# Designing a nanobody against a helix-turn-helix protein

The target is a DNA binding HTH domain-containing protein from Alphaproteobacteria.

Target sequence: MDTSIPMNGGEGTLPMLNAAGEVTTLNAMEADMIRLAISKYNDQMTEVARCLGIGRSTLYRKVAEFGIESGR

Starting nanobody, numbered sequentially along the chain: QVQLVESGGGSVQAGGSLRLSCAASGSTSNIASLGWYRQAPGKQRELVAAIFDDGSTKYADFVKGRFTISRDNAKNTVYLQMNSLKPEDTAVYYCKAIVALPDPGGSFSSYWGQGTQVTVSS

Predicted structure:
């Protein structure tokens, strides 16, 4: 079977496989989703929290936990 | 807008203790968290411990009760008491502030200290 199937790429998407070709961990996917949301909503943390379905305090705890930087 | 000054790093033997301090100054009214991160050569910077504006804390799993984060709100200073130090704790330790602006157009920003070296010899 040809393995040249296009990656799940493009703006607003995340790859499901890591560089080793294995499914990403849940922690890695969560961190990447938070980074994507912050980028998409221009660091507007109230909107990020709303779109992720979590409270703002929970969002800041995850930002600290995963070492996430602002998009600026 | 926020300046962070770390102190307390140094060299100790395994099993020893160090106490890191991080003094925050400037526009400190909207700090959502203050925390410690570390970076060993060739590794990514990782959370060690953080304290949030509600007083709650988060520790990395590798801390395993050996470190304690605390905050003196009157001085805008956060401390990391590091006990039972191991050679694998050797790293540059950075203080980080996360500032959460309250307005609808606001955003979060992070500010880093200069880093302080912790070296644990076997």
């Amino acid at each position: 079977m040809d393995t040249s199937i296009p990656m799940n790429g493009g703006e607003g998407t995340l790859p499901m496989l890591n560089a080793a070709g294995e499914v990403t961990t849940l922690n890695a996917m969560e961190a990447d989703m938070i980074r994507l949301a912050i980028s998409k909503y221009n660091d507007q943390m109230t909107e990020v929290a709303r779109c992720l379905g979590i409270g703002r305090s929970t969002l800041y705890r995850k930002v600290a936990e995963f070492g996430i930087e602002s998009g600026r | 807008q926020v300046q962070l000054v770390e102190s307390g790093g140094g060299s100790v033997q395994a099993g020893g203790s160090l106490r890191l301090s991080c003094a925050a100054s400037g526009s400190t009214s909207n700090i959502a968290s203050l925390g410690w991160y570390r970076q060993a050569p060739g590794k990514q910077r990782e959370l060690v411990a953080a304290i949030f504006d509600d007083g709650s804390t988060k520790y990395a799993d590798f801390v395993k009760g050996r470190f304690t984060i605390s905050r003196d709100n009157a001085k805008n200073t956060v401390y990391l008491q590091m006990n039972s130090l191991k050679p694998e704790d050797t790293a540059v330790y950075y203080c980080k502030a996360i500032v959460a602006l309250p307005d609808p157009g606001g955003s979060f920003s992070s500010y880093w200290g200069q880093g302080t070296q912790v070296t644990v010899s076997s």

All structures and binding effects here are computed predictions rather than measurements.

## Aromatic side chains in CDR3 and CDR2

Round 1 makes S109Y in the starting binder, our first reference. In CDR3, Ser109 only grazes target Ser70. The mutation leaves predicted affinity about as it is and is not kept. Tyr109 rests against target Arg72, a contact that apparently adds little.

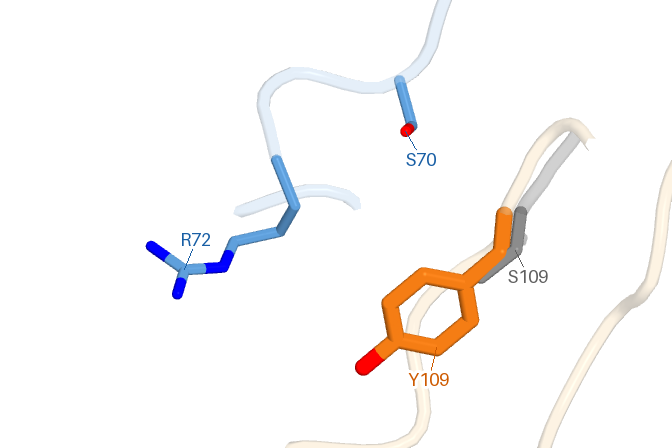
S109Y near target Ser70 and Arg72, with the old side chain gray, the new one orange and target residues blue. These views use one predicted model apiece and draw its polar contacts as dashes; a bond that most other predictions lack is treated as absent in the text.

Round 2 tries F108Y. The binder's Phe108 lies against target Ile38, Met45, Tyr60, Val63, Glu69 and Ser70. Swapped into the reference, tyrosine impairs predicted binding. It hydrogen-bonds to the backbones of target Asp43 and Ile68 but loses the packing against Ile38 and Tyr60. Satisfying the hydroxyl may draw the ring away from these nonpolar surfaces.

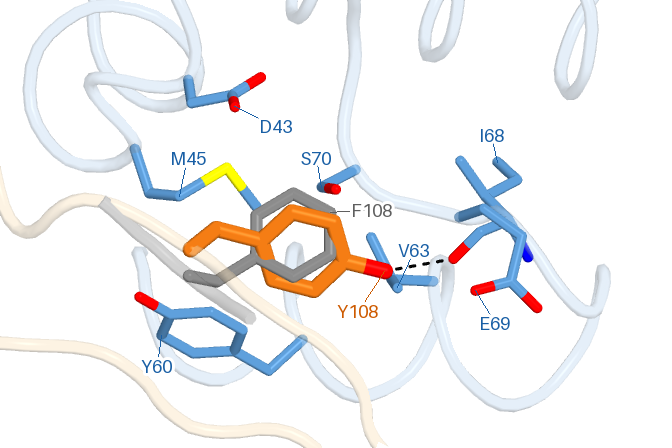
F108Y among target Asp43, Met45, Tyr60, Val63 and Ile68.

Round 3 makes F52W in CDR2, where Phe52 leans on target Arg61 and Ala64. The call is that predicted binding is down. Trp52 keeps both contacts and adds a hydrogen bond to the backbone of target Tyr60, so the contacts do not explain the loss.

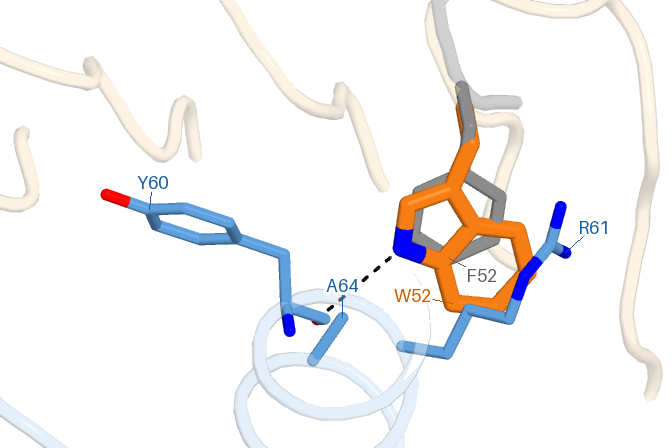
F52W beside target Tyr60, Arg61 and Ala64.

Round 4 tries F108W, enlarging the ring that sits against target Met45, Tyr60, Val63 and their neighbors. In silico, this should raise affinity, and the variant becomes the reference. Trp108 retains every partner of phenylalanine, reaches target Asp43 and Ile68, and hydrogen-bonds to Asp43 and, through its backbone, Ser70. Unlike tyrosine, it adds polar contacts without giving up packing, which probably explains the gain.

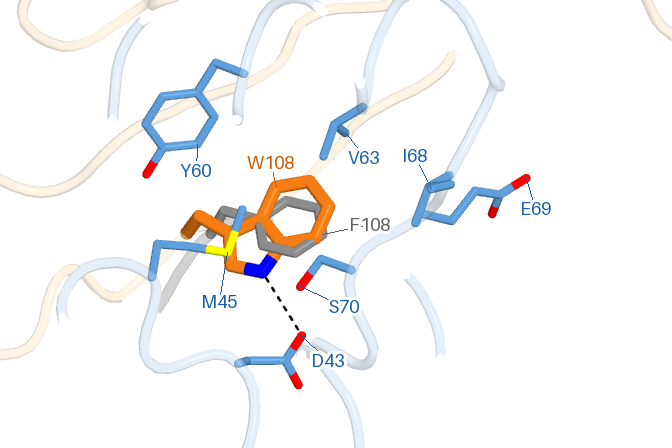
F108W among target Asp43, Met45, Tyr60, Val63, Ile68 and Ser70.

## The loops facing target Gln44, Tyr60 and Glu65

Round 5 combines K58E, L101A and S107G. Lys58 in CDR2 lies against target Glu65; in CDR3, Leu101 brushes target Arg56, and Ser107 skims Asp43, Gln44, Tyr60 and Arg72. Following these mutations, the modelled complex shows impaired binding. Glu58 forms a salt bridge with target Arg61 but sits near the like charge of Glu65. Ala101 gains a backbone hydrogen bond to target Arg56, while binder Pro104 and Gly105 lose backbone bonds to the target's Met45–Thr46 stretch. Repulsion or a looser loop could be responsible.

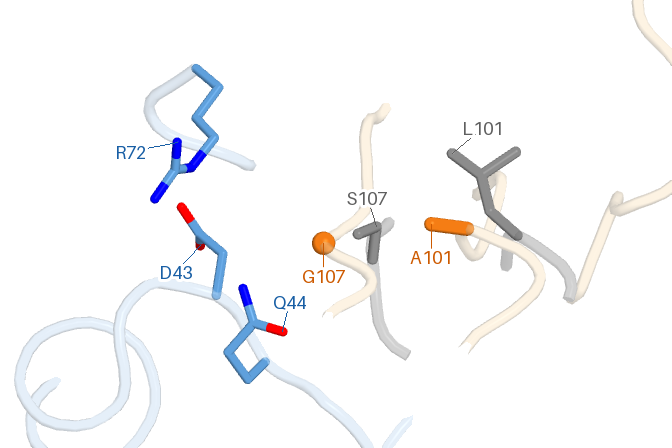
S107G and L101A, with target Asp43, Gln44 and Arg72.

Round 6 combines A32M in CDR1 with A50F and D54Q in CDR2. Ala32 contacts target Tyr60, Ala50 hardly reaches target Ala64, and Asp54 forms a salt bridge with target Arg61. Predicted affinity stands below that of the reference. Met32 still meets Tyr60 and Phe50 settles against Ala64, but neutral Gln54 gives up the salt bridge, which may outweigh the added packing.

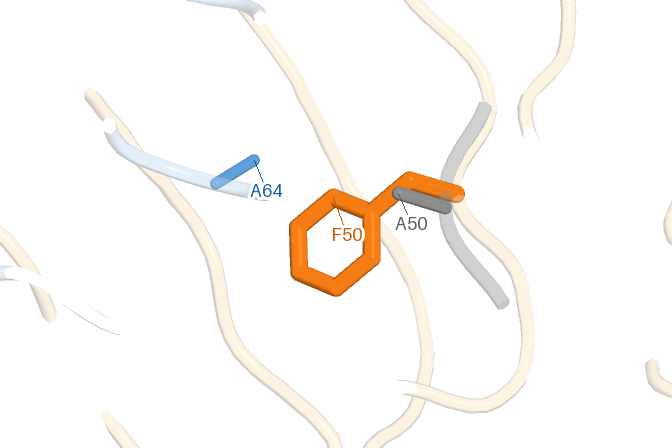
A50F beside target Ala64.

Round 7 makes A100L in CDR3, where Ala100 also touches target Tyr60. This mutation weakens predicted affinity. Leu100 keeps the contact, but binder Trp108 loses target Ile68, and binder Pro104 and Ser110 lose hydrogen bonds to target Thr46 and Ser70. The larger side chain may nudge the rest of the loop out of place.

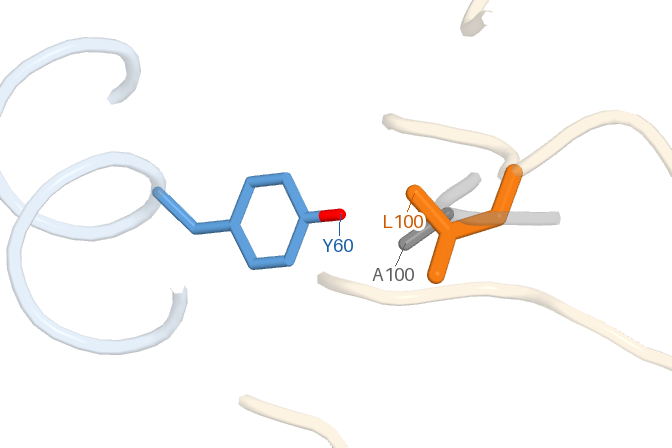
A100L beside target Tyr60.

Round 8 combines G105A, S107I and S110Y in CDR3. Gly105 makes backbone hydrogen bonds to target Met45 and Thr46, Ser107 has only glancing contacts, and Ser110 bonds to the backbone of target Ser70. Placed in the reference, the set is predicted to impair binding. Ala105 and Ile107 lean on target Gln44, and Tyr110 on Glu69. However, the Ser70 bond disappears, and binder Lys96 and Trp108 both let go of target Ile68, perhaps because the extra bulk shifts the loop.

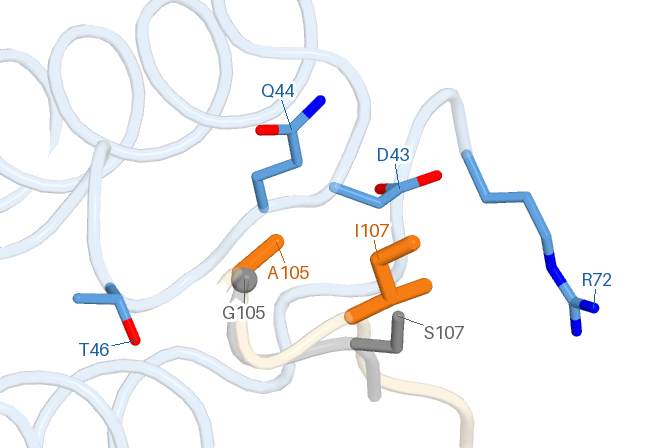
G105A and S107I, with target Asp43, Gln44, Thr46 and Arg72.

Round 9 combines K58R, D103E and G106L. Lys58 meets target Glu65, while in CDR3 Asp103 grazes target Gln44 and Gly106 bonds backbone to backbone with target Met45. The computed verdict is that binding is down. Arg58 hardly reaches Glu65, Glu103 has no stable partner, and Leu106 loses the Met45 bond. Any of these losses could contribute.

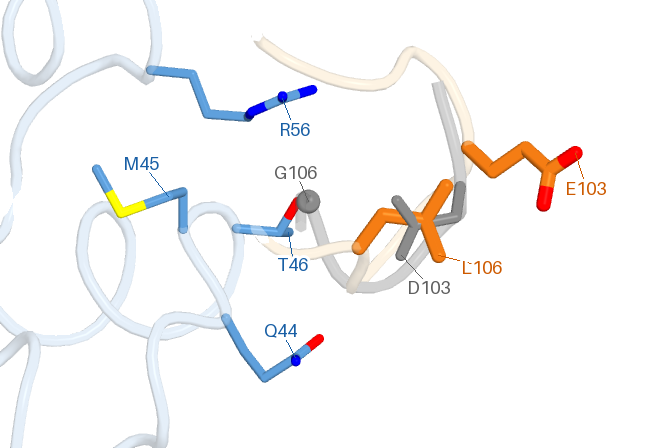
G106L and D103E, with target Gln44, Met45, Thr46 and Arg56.

Round 10 combines A32E, K58L and A100P. Both alanines touch target Tyr60, and Lys58 touches target Glu65. By computation, these mutations should raise affinity, and all three join Trp108 in the new reference. Each position keeps its partner, while binder Tyr37 gains packing against target Gly67 and binder Ser107 bonds to the backbone of target Asp43. Some backbone bonds from binder Pro104 and Gly105 are lost. Proline may stiffen CDR3 in a useful shape, but no single mutation can be credited.

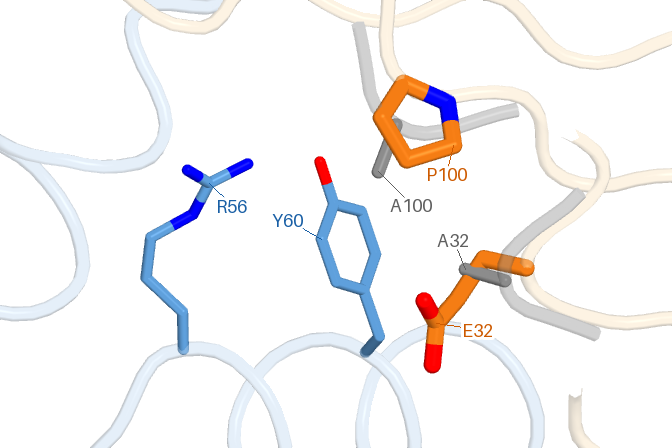
A100P and A32E, with target Arg56 and Tyr60.

## The tip and base of CDR3, and the face around target Arg61

Round 11 combines L58G, I98F and G106N. Leu58 lies against target Glu65, Ile98 in CDR3 covers target Tyr60, Val63 and Ala64, and Gly106 bonds to target Met45. With these mutations, the complex shows greatly impaired predicted binding. No reliable binding geometry emerges, so new contacts cannot be read. Crowding at position 98 and lost packing at 58 are plausible causes.

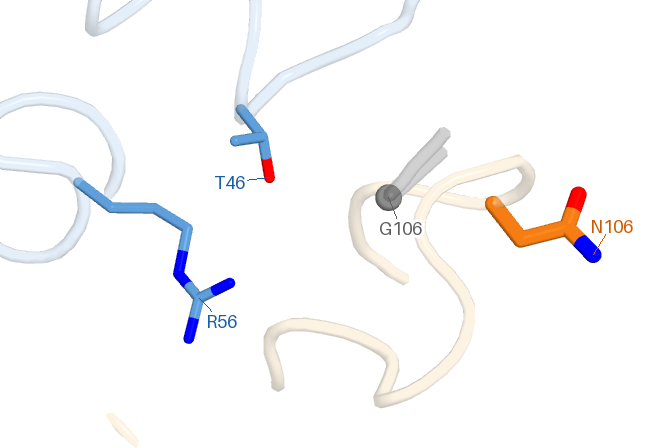
G106N, one of the combined mutations, with target Thr46 and Arg56.

Round 12 makes G106N alone, replacing the glycine whose backbone pairs with target Met45. Predicted affinity stands about level with that of the reference, which keeps Gly106. Asn106 preserves the backbone bond and adds packing and a hydrogen bond with target Thr46. The previous round's loss therefore probably involves L58G, I98F or both.

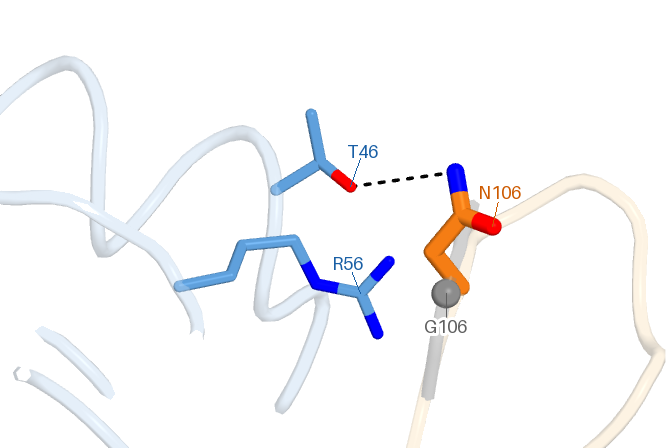
G106N with target Thr46 and Arg56.

Round 13 combines S56G, K96Y and S110V. Ser56 in CDR2 hydrogen-bonds to target Arg61, while Lys96 and Ser110, at the base of CDR3, bond to the backbones of target Ile68 and Ser70. Note that the set sharply weakens predicted affinity. Each replacement loses its bond and scarcely meets the target. These polar anchors seem to matter, although their individual shares are unknown.

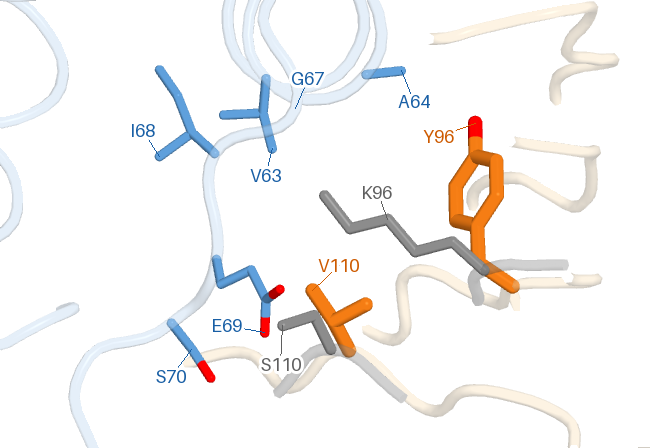
S110V and K96Y, with target Ala64, Ile68, Glu69 and Ser70.

Round 14 tries F52Y, adding a hydroxyl to the ring that rests on target Arg61 and Ala64. Swapped into the reference, it is expected to impair binding. Tyr52 keeps Arg61 but loses Ala64. Together with F52W, this suggests that the site prefers phenylalanine to larger, more polar rings.

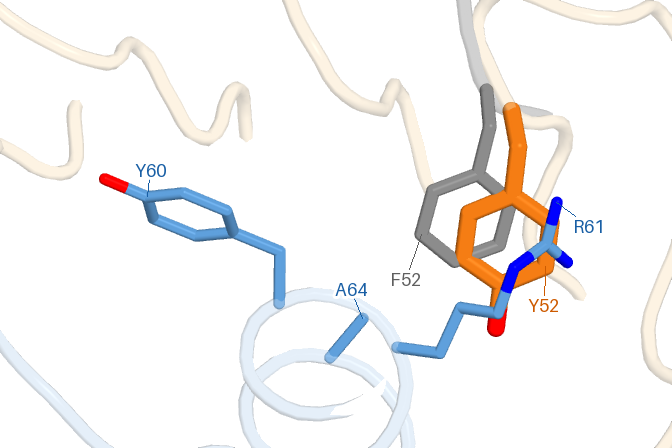
F52Y beside target Tyr60, Arg61 and Ala64.

Round 15 makes G106W, again at the backbone link to target Met45. The call is that predicted binding is roughly flat, and glycine stays. Trp106 holds the link and lies against target Arg56. As with asparagine, a side chain seems tolerated here when the backbone bond survives.

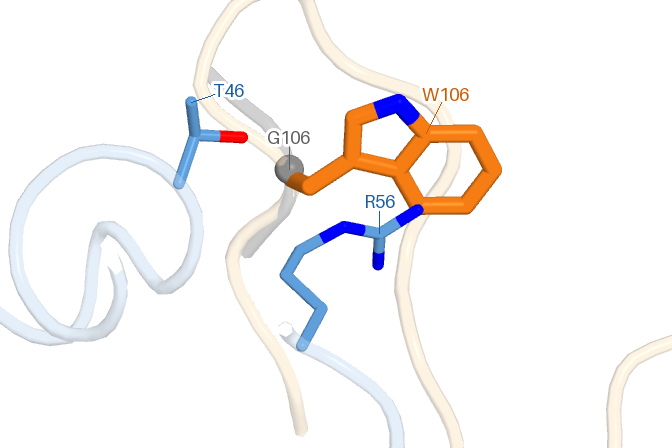
G106W with target Thr46 and Arg56.

Round 16 combines S33E, S56D and W108M. Ser33 in CDR1 brushes target Ala64, Ser56 bonds to target Arg61, and Trp108 spans target Asp43, Met45, Tyr60, Val63, Glu69 and Ser70. In silico, the set should lower affinity greatly. The binder cannot be placed with confidence. Losing the broad indole ring is a likely cause, though the new negative charges may contribute.

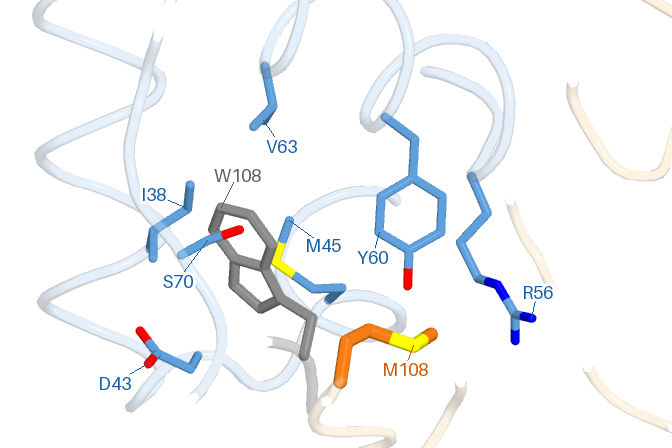
W108M among target Ile38, Asp43, Met45, Tyr60 and Val63.

Round 17 combines L58I, G106P and S110K. Leu58 contacts target Glu65, while Gly106 and Ser110 bond to the backbones of target Met45 and Ser70. Following these mutations, the modelled complex binds far more weakly. Ile58 keeps its partner and Lys110 moves to target Glu69, but Pro106 loses the Met45 bond and binder Trp108 leaves target Tyr60. Proline lacks a backbone NH and restricts the chain, so it may distort the loop, though it is not tested alone.

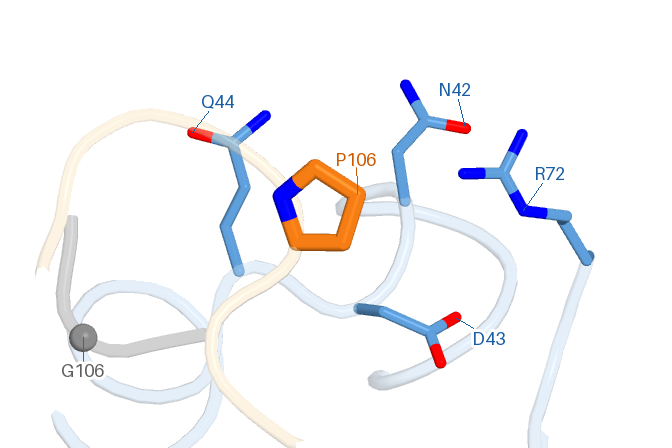
G106P with target Asn42, Asp43, Gln44 and Arg72, the old binder laid onto the new pose.

## What the target wants from a binder

The best design comes from round 10 and carries A32E, K58L, A100P and F108W. It is predicted to bind far better than the starting nanobody, with moderate confidence in the modelled interface.

Final sequence: QVQLVESGGGSVQAGGSLRLSCAASGSTSNIESLGWYRQAPGKQRELVAAIFDDGSTLYADFVKGRFTISRDNAKNTVYLQMNSLKPEDTAVYYCKAIVPLPDPGGSWSSYWGQGTQVTVSS

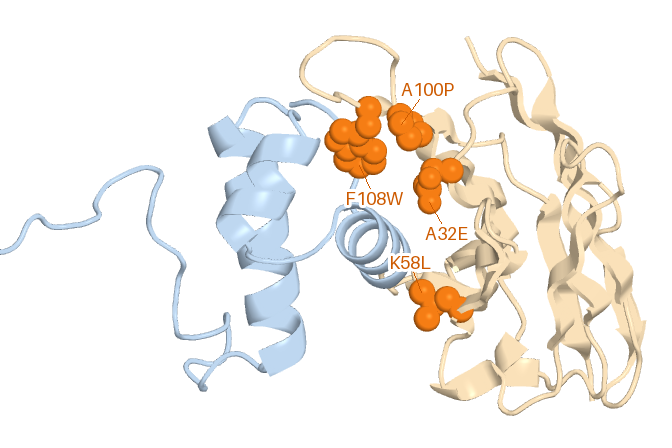
The final complex, with the target pale blue, the binder pale orange and side chains that differ from the start as orange spheres.

The predictions favor tryptophan at binder position 108, covering target Met45, Tyr60 and Val63 while hydrogen-bonding to Asp43. This is the only gain traced to one mutation. They also favor phenylalanine at 52, against target Arg61 and Ala64. Binder Glu32, Leu58 and Pro100 are favored as a set, facing target Tyr60 and Glu65, with the original Ile98 supplying aliphatic packing nearby.

Around this core, the favored design keeps its hydrogen bonds: binder Ser56 to target Arg61, and binder Lys96, Gly106 and Ser110 to the backbones of target Ile68, Met45 and Ser70. Framework Tyr37 and Trp112 bond to target Ala64 and Glu69, although neither is varied.

The predictions argue against tyrosine at 108, tyrosine or tryptophan at 52, leucine at 100, and combinations that strip away the polar anchors. Extra contacts from positions 106 and 109 can be tolerated but bring no clear predicted gain, so added bulk appears most useful where it extends the core packing without disturbing it.